Scientist: The target is a nucleotidyltransferase-like protein from Bacteroidia: MVDDAKIESIIQSIIREFKTVGVDKVILFGSWAKGNASENSDIDLIVVAPKDDISSGFREKMNLYLRYNQHIKAFKAEVPIDLIVYTRAGFKKLLEMDSLFVRDILKTGKVLYEANNQGVA

The starting minibinder is: SDEELEELFEEALEFFLEASALEFAAAAAGDEEGAEEFKDFRTSRERQAKIYGRDLRARRRARRRRRQ

Structure prediction before any mutation:
């Protein structure tokens, strides 16, 4: 049986890690956000990094991804986790595209953490 | 725009293939940590390619079906 309290604890620990690293936003999406997750469902997370440039090269995107993924690898041993990382500019550009992915995030996604001053000022 | 989504899809697929090749090479060289990092990134790019690809296909179907 899936232990929702354990999953919630894992998510809170992940958020604490990301706060320490410094991120603009953490968003939960997918089945856990919709409340219909089952045993072995992935925890689907988006992280918005506090970086203004669009990361466009292989090395840049890989380094960005690994920077945040390293902080959750220990938790991946306990539960499947999918992580997507965007820069500030990349996430803004994504939101402007009006895609099915964006619509799903806006409809059922949950903002688990948002820095109060993430580049707006 | 459809152009931007297509570019993101093609980038994700390109990076998935590149990470796959680097994962194999690292494993062959006995670099377990490097292979794991390339595997992690490969999986990330595969997920992104599936997301963008689904969106592109849905847009194409909707345009064709709506426009008689």
């Amino acid at each position: 049986m899936v232990d929702d309290a354990k999953i919630e604890s894992i998510i809170q620990s992940i958020i604490r890690e990301f706060k320490t690293v410094g991120v603009d936003k953490v968003i939960l999406f997918g089945s856990w956000a919709k409340g219909n997750a089952s045993e072995n469902s992935d925890i689907d997370l988006i992280v918005v990094a506090p970086k203004d440039d669009i990361s466009s090269g292989f090395r840049e995107k890989m380094n960005l991804y690994l920077r945040y993924n390293q902080h959750i690898k220990a938790f991946k041993a306990e539960v499947p986790i999918d992580l997507i990382v965007y820069t500030r500019a990349g996430f803004k550009k994504l939101l402007e595209m009006d895609s099915l992915f964006v619509r799903d995030i806006l409809k059922t996604g949950k903002v688990l953490y948002e820095a109060n001053n993430q580049g707006v000022a | 725009s459809d152009e931007e989504l297509e570019e993101l899809f093609e980038e994700a697929l390109e990076f998935f293939l590149e990470a796959s090749a680097l994962e194999f090479a690292a494993a062959a060289a006995g670099d377990e940590e490097g292979a794991e990092e390339f595997k992690d990134f490969r999986t990330s790019r595969e997920r992104q390619a599936k997301i963008y690809g689904r969106d592109l296909r849905a847009r194409r179907r909707a345009r064709r079906r709506r426009r008689q």

Every structure, gain, loss and neutral effect here is a computational estimate, not a measurement.

The first mutant changes the binder's phenylalanine 41 to lysine, arginine 47 to methionine and aspartate 55 to alanine. On the target, Phe41 rests against Phe58, Lys61, Met62 and Tyr65, Arg47 pairs with Asp44 and Asp82, and Asp55 hydrogen-bonds to the backbone of Leu100 and Phe101.

Colleague: This is expected to hurt badly, and no reliable pose emerges. Putting charge in a hydrophobic patch and removing backbone bonds could both contribute.

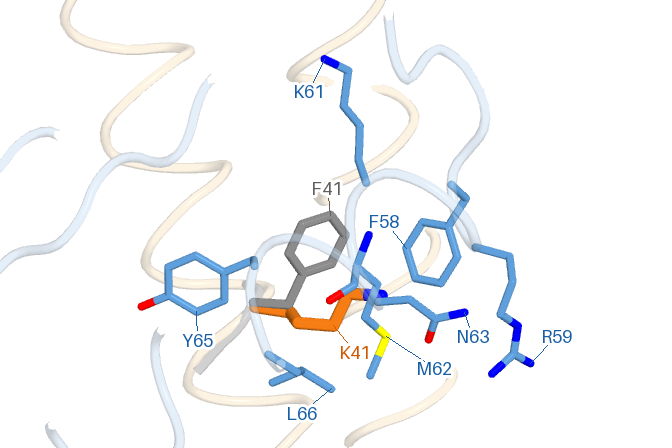
Phenylalanine 41 to lysine, overlaid on the earlier pose near the target's Phe58, Met62 and Tyr65, with the old side chain gray, the new orange and target residues blue. Throughout, dashed lines are the polar contacts of just the one model drawn; the text goes by what most predictions agree on, which may be fewer bonds.

Scientist: Back on the starting template, what about serine 44 to leucine and arginine 47 to histidine? Ser44 touches the target's Tyr65, and Arg47 has its aspartate partners.

Colleague: Together they are expected to hurt greatly. Leu44 still meets Tyr65, but His47 only grazes the target's Asp82, apparently replacing the salt bridges with very little.

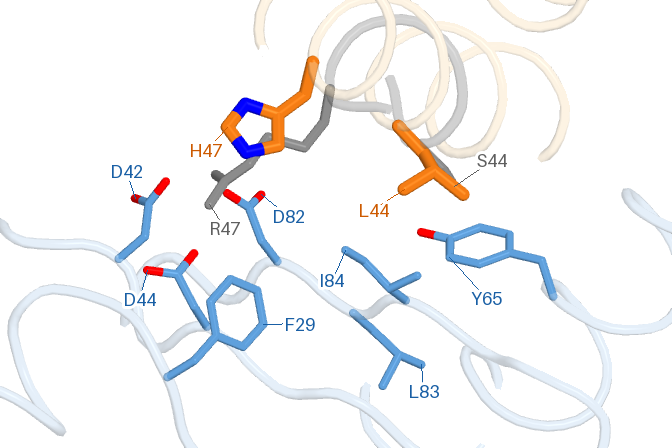
Serine 44 to leucine and arginine 47 to histidine, near the target's Asp44, Tyr65 and Asp82.

Scientist: And leucine 8 to glutamate with glutamate 37 to tyrosine? The old residues touch the target's Met97 and Leu66, respectively.

Colleague: I'd expect that to hurt. Both contacts persist, and Glu8 adds a salt bridge to the target's Lys93, but a carboxylate may suit Met97 poorly. The binder's Asp55 also loses its bond to Phe101.

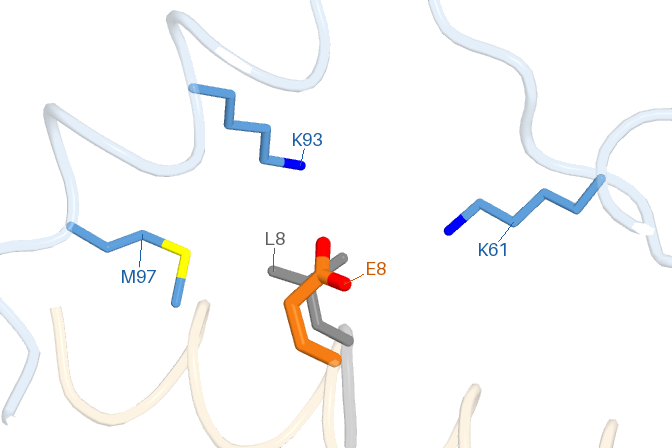
Leucine 8 to glutamate, near the target's Lys93 and Met97.

Scientist: Take leucine 5 to asparagine and glutamate 18 to phenylalanine. Leu5 lies against the target's Met97, and Glu18 against its Phe58.

Colleague: The pair is expected to hurt. Phe18 keeps its neighbor, Asn5 hardly reaches Met97, and Asp55 again lets go of Phe101. Lost packing may matter, though neither replacement is isolated.

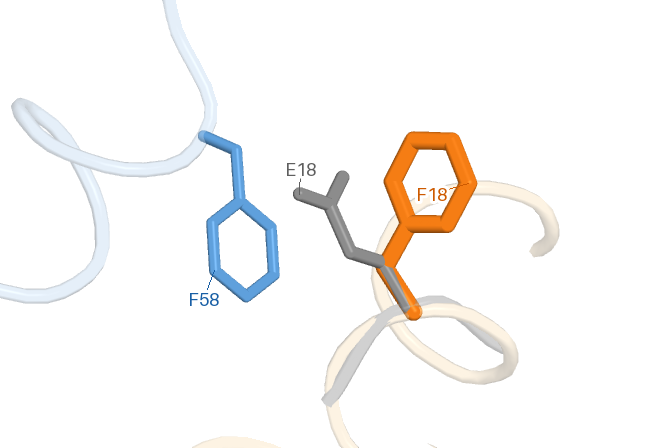
Glutamate 18 to phenylalanine, beside the target's Phe58.

Scientist: What about phenylalanine 41 to leucine, in the target's Phe58–Tyr65 patch, with arginine 47 to tyrosine, opposite its aspartates?

Colleague: These are expected to hurt too. Tyr47 meets the target's Phe29, Asp82 and Ile84 and hydrogen-bonds to its Asp44. However, Leu41 misses Lys61, and the binder's Ala19 and Glu37 lose their packing. Leucine may fill the patch less well.

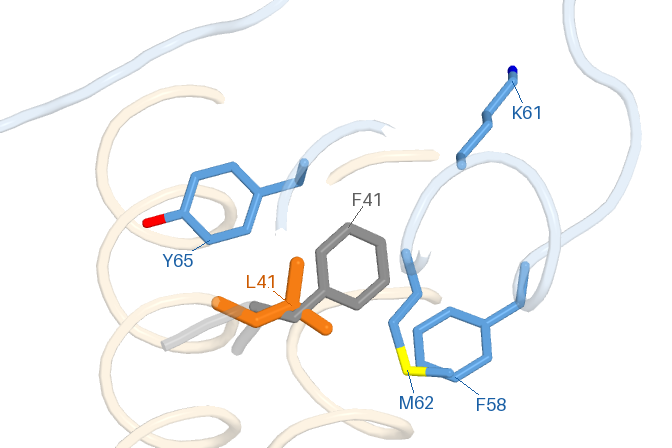
Phenylalanine 41 to leucine, among the target's Phe58, Lys61, Met62 and Tyr65.

Scientist: Next come aspartate 40 to glutamate and arginine 54 to leucine. Asp40 bonds to the target's Asn69 and Lys73, while Arg54 pairs with its Asp104.

Colleague: Expect this mutant to hurt. Glu40 keeps both partners, but Leu54 finds none, and the binder's Glu36 loses its salt bridge to Lys73. The missing charge pairs are a plausible cost.

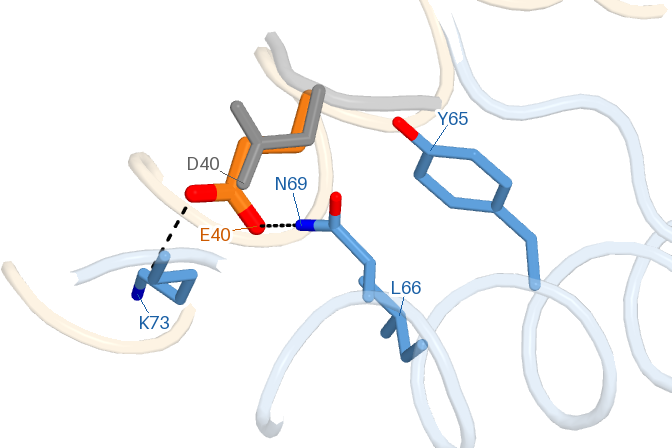
Aspartate 40 to glutamate, near the target's Asn69 and Lys73.

Scientist: How about leucine 22 to isoleucine, phenylalanine 38 to leucine and arginine 54 to lysine? The originals contact the target's Phe58, Met62 and Asp104, in that order.

Colleague: Little change is expected. Ile22 and Leu38 preserve the hydrophobic contacts. Lys54 has no lasting partner, so the Asp104 bridge seems dispensable here, perhaps offset by new contacts from the binder's Asp40 to Tyr65 and Lys76. The template stays.

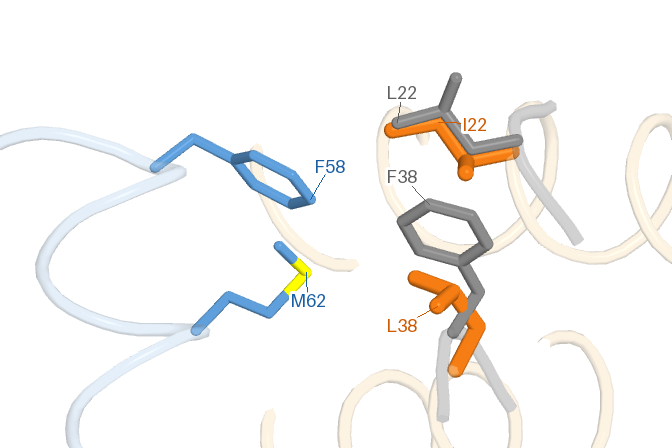
Leucine 22 to isoleucine and phenylalanine 38 to leucine, by the target's Phe58 and Met62.

Scientist: Consider glutamate 18 to lysine, glutamate 36 to aspartate and phenylalanine 38 to tyrosine. Those positions meet the target's Phe58, Lys73 and Met62, respectively.

Colleague: The expected effect is about neutral, so none is kept. All those contacts survive, and Tyr38 adds a hydrogen bond to the target's Arg59. Position 18 probably packs through its carbon chain, which either charge can supply.

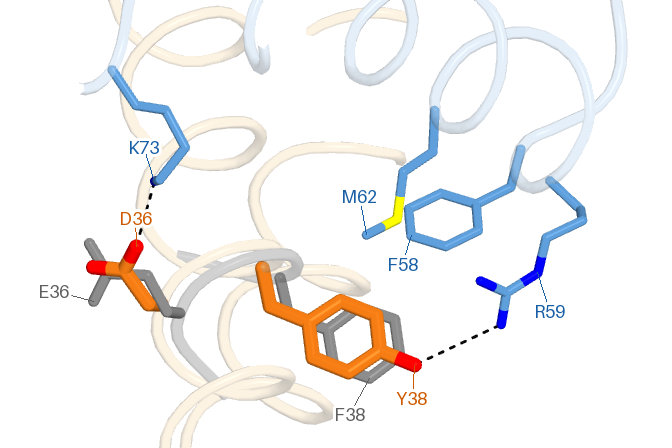
Glutamate 36 to aspartate and phenylalanine 38 to tyrosine, near the target's Arg59, Met62 and Lys73.

Scientist: And glutamate 37 to valine with alanine 58 to leucine? Glu37 leans on the target's Leu66, and Ala58 on its Leu100.

Colleague: They are expected to hurt. Val37 holds its contact, but Leu58, although larger, only brushes Leu100. The binder's Glu36 and Asp55 also lose bonds to Lys73 and Phe101, so the extra bulk may shift the helix.

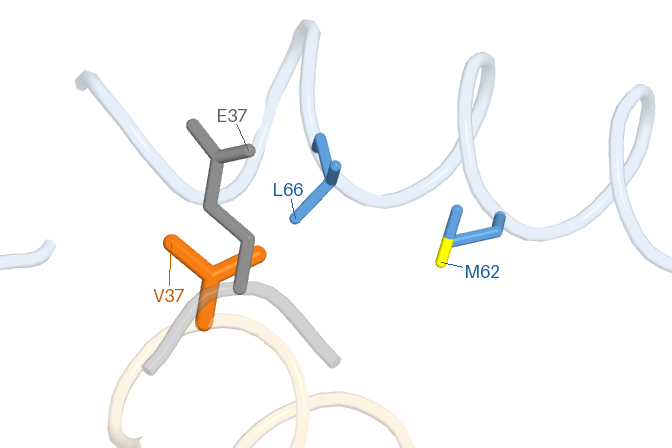
Glutamate 37 to valine, near the target's Met62 and Leu66.

Scientist: Suppose we change glutamate 11 to tryptophan and aspartate 55 to asparagine. Glu11 forms a salt bridge with the target's Lys61, and Asp55 engages its Ser99–Phe101 stretch.

Colleague: That is expected to hurt severely, leaving no trustworthy pose. Tryptophan cannot form the salt bridge, and asparagine generally accepts backbone hydrogen bonds more weakly than aspartate. Either could be responsible.

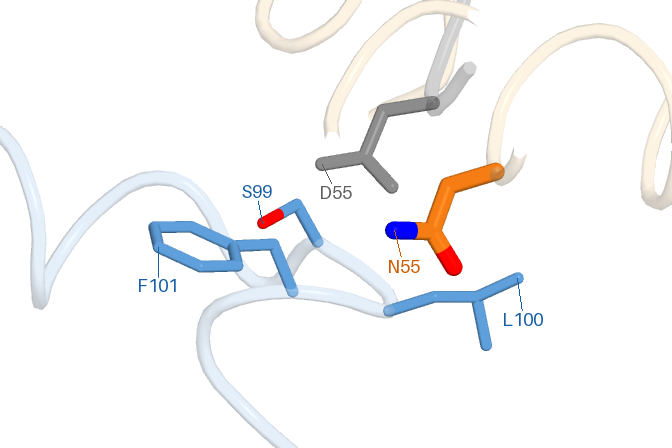
Aspartate 55 to asparagine, by the target's Ser99, Leu100 and Phe101.

Scientist: What about phenylalanine 38 to tyrosine with arginine 59 to phenylalanine? Phe38 touches the target's Met62, and the binder's Arg59 bonds to the target's Asp98 backbone.

Colleague: This is expected to help, and it becomes the template. Tyr38 keeps Met62 and bonds to the target's Arg59. Phe59 makes no stable contact, and Asp55 loses its bond to Leu100. Since Tyr38 also appeared in a neutral mutant, the contacts don't readily explain the gain.

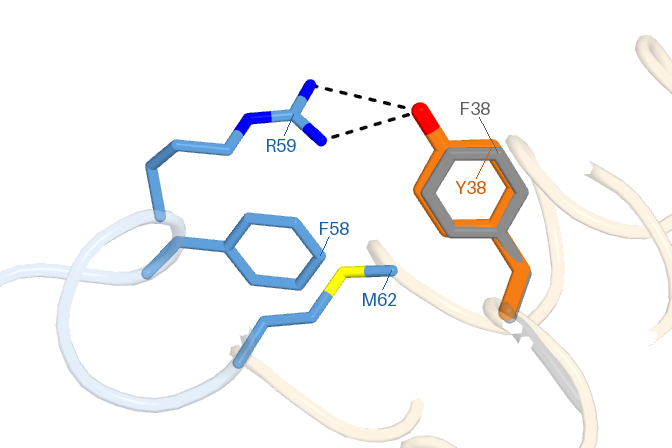
Phenylalanine 38 to tyrosine, near the target's Arg59 and Met62.

Scientist: On that template, take glutamate 11 to asparagine, serine 44 to methionine and isoleucine 51 to valine. The old side chains meet the target's Lys61, Tyr65 and Phe101, respectively.

Colleague: They are expected to hurt a great deal. Met44 additionally reaches the target's Ile84 and Val51 retains Phe101, but Asn11 gives up the salt bridge. Both mutants lacking Glu11 fare badly, as do both enlarging Ser44, so either change is suspect.

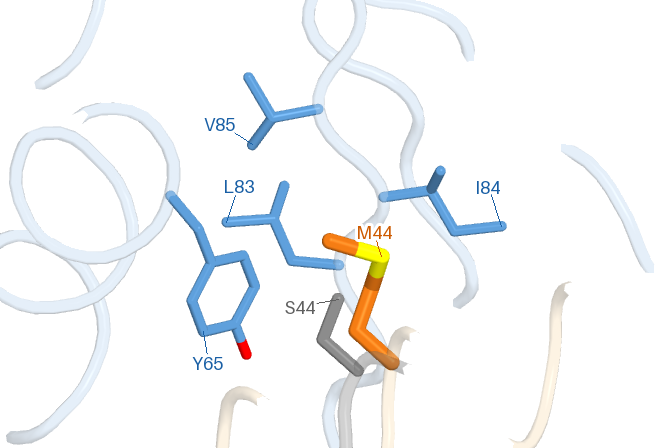
Serine 44 to methionine, near the target's Tyr65 and Ile84.

Scientist: And glutamate 18 to arginine, with tyrosine 38 to phenylalanine? Glu18 touches the target's Phe58, while Tyr38 contacts its Met62 and Arg59.

Colleague: These are expected neither to help nor to hurt, so Tyr38 stays. Packing persists at both positions and only the hydrogen bond goes, suggesting that the hydroxyl adds little.

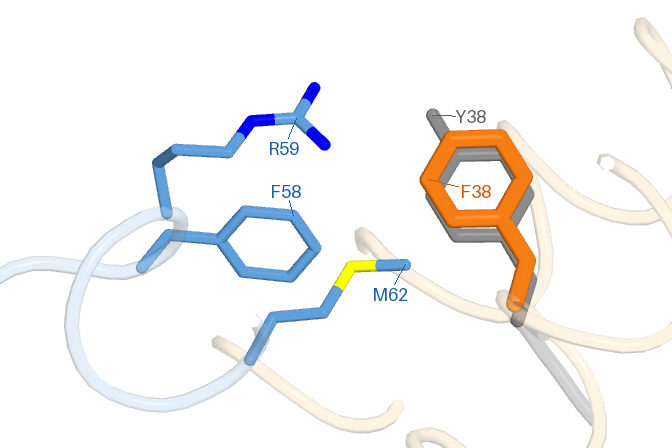
Tyrosine 38 to phenylalanine, beside the target's Arg59 and Met62.

Scientist: What of glutamate 4 to tyrosine and glutamate 18 to lysine? Glu4 now only skims the target's Lys93 and Met97, and Glu18 lies on its Phe58.

Colleague: The combination is expected to help, and both enter the template. Tyr4 settles against Lys93 and Met97, while Lys18 maintains the Phe58 contact. The ring covering those long side chains is the likelier cause, though it isn't isolated.

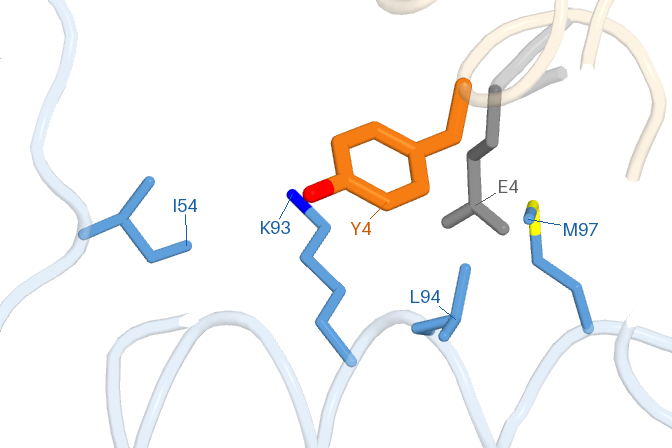
Glutamate 4 to tyrosine, near the target's Lys93 and Met97.

Scientist: Then alanine 26 to serine and aspartate 40 to alanine? Ala26 has no regular target partner, and Asp40 bonds to the target's Asn69 and Lys73.

Colleague: No real difference is expected, and neither is kept. Ser26 also stays clear of the target. Ala40 drops the old bonds, but its backbone bonds to the target's Tyr65. The binder's Ser44 gains a bond to the Leu83 backbone and its Tyr52 meets Phe101, which may compensate.

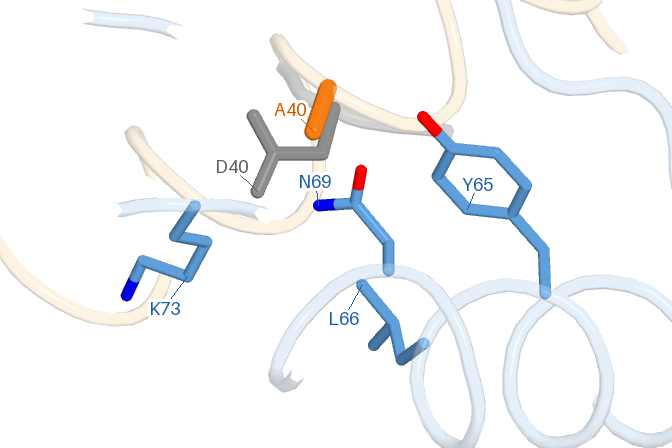
Aspartate 40 to alanine, near the target's Tyr65, Asn69 and Lys73.

Scientist: How about alanine 19 to phenylalanine and tyrosine 52 to phenylalanine? Ala19 sits against the target's Phe58, and Tyr52 hydrogen-bonds to its Tyr86.

Colleague: Expect them to hurt heavily, with no dependable pose. A ring at 19 may crowd Phe58, and Phe52 lacks the hydroxyl needed to bond to Tyr86.

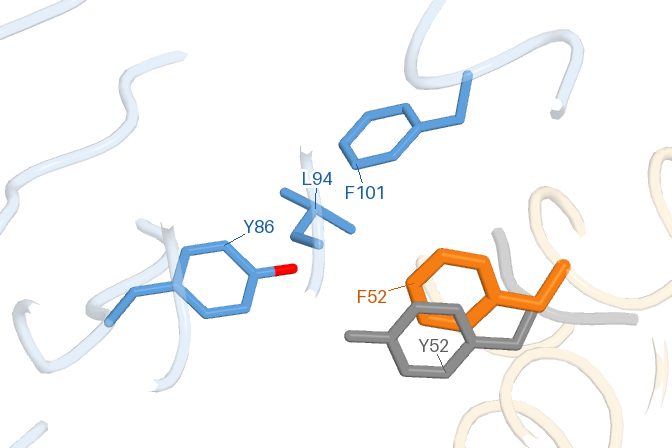
Tyrosine 52 to phenylalanine, near the target's Tyr86 and Phe101.

Scientist: And leucine 5 to alanine, aspartate 40 to alanine and arginine 47 to leucine? On the target, Leu5 touches Met97, Asp40 bonds to Asn69 and Lys73, and Arg47 pairs with Asp44 and Asp82.

Colleague: This mutant is expected to help, and all three carry forward. Ala5 scarcely meets Met97, Ala40 nestles against Tyr65 with a backbone bond, and Leu47 lies on Asp82 and Ile84. The binder's Ser44 and Asp55 gain bonds to the Leu83 and Leu100 backbones, although Glu36, Tyr38 and Asp55 lose other polar contacts. Closer packing may outweigh those losses, but methionine, histidine and tyrosine at 47 all appeared in poorer mutants, so simply removing the charge is no recipe.

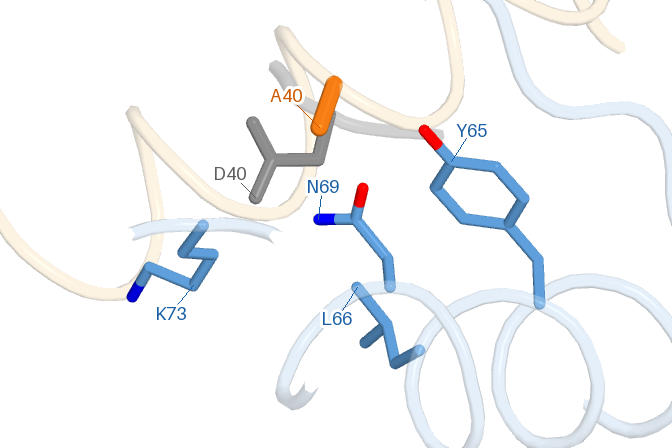
Aspartate 40 to alanine, beside the target's Tyr65, Leu66 and Asn69.

Scientist: Which design is best overall, and what does this target want?

Colleague: That last mutant, predicted to be far better than the start, with a confidently modelled interface: SDEYAEELFEEALEFFLKASALEFAAAAAGDEEGAEEYKAFRTSRELQAKIYGRDLRAFRRARRRRRQ

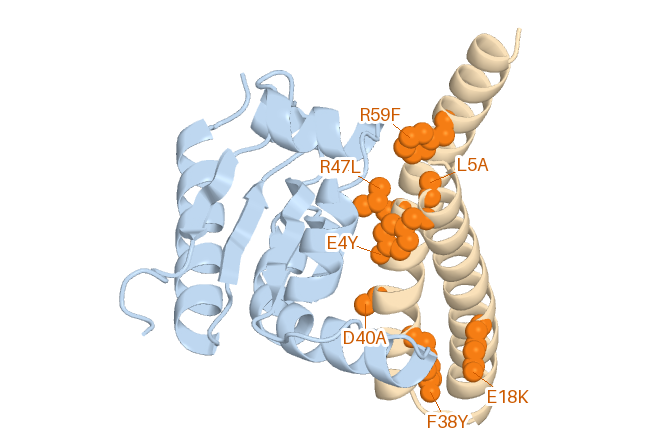
The final complex, with the target pale blue, the binder pale orange and side chains differing from the start as orange spheres.

Colleague: The predictions favor a hydrophobic center, with the binder's Phe15, Ala19, Leu22 and Phe41 around the target's Phe58, and a ring or leucine at 38 against its Met62. Small residues at binder positions 40 and 44 suit the target's Tyr65, and Leu47 fits beside its Ile84. Toward the edges, they favor Tyr4 over the target's Lys93 and Met97, Ile51 against its Phe101 and Ala58 against its Leu100. Phe59 ends up against the target's Asp98 and Ser99.

The favored polar anchors are the binder's Glu11 to Lys61, Tyr52 to Tyr86, and Asp55 to the Leu100–Phe101 backbone. Position 18 accepts either charge, and salt bridges to the target's Lys73 appear optional. The predictions argue against losing those anchors, replacing Phe41, putting charge at 8, or adding bulk at 19, 44 or 58, though each warning rests on mutants with several replacements.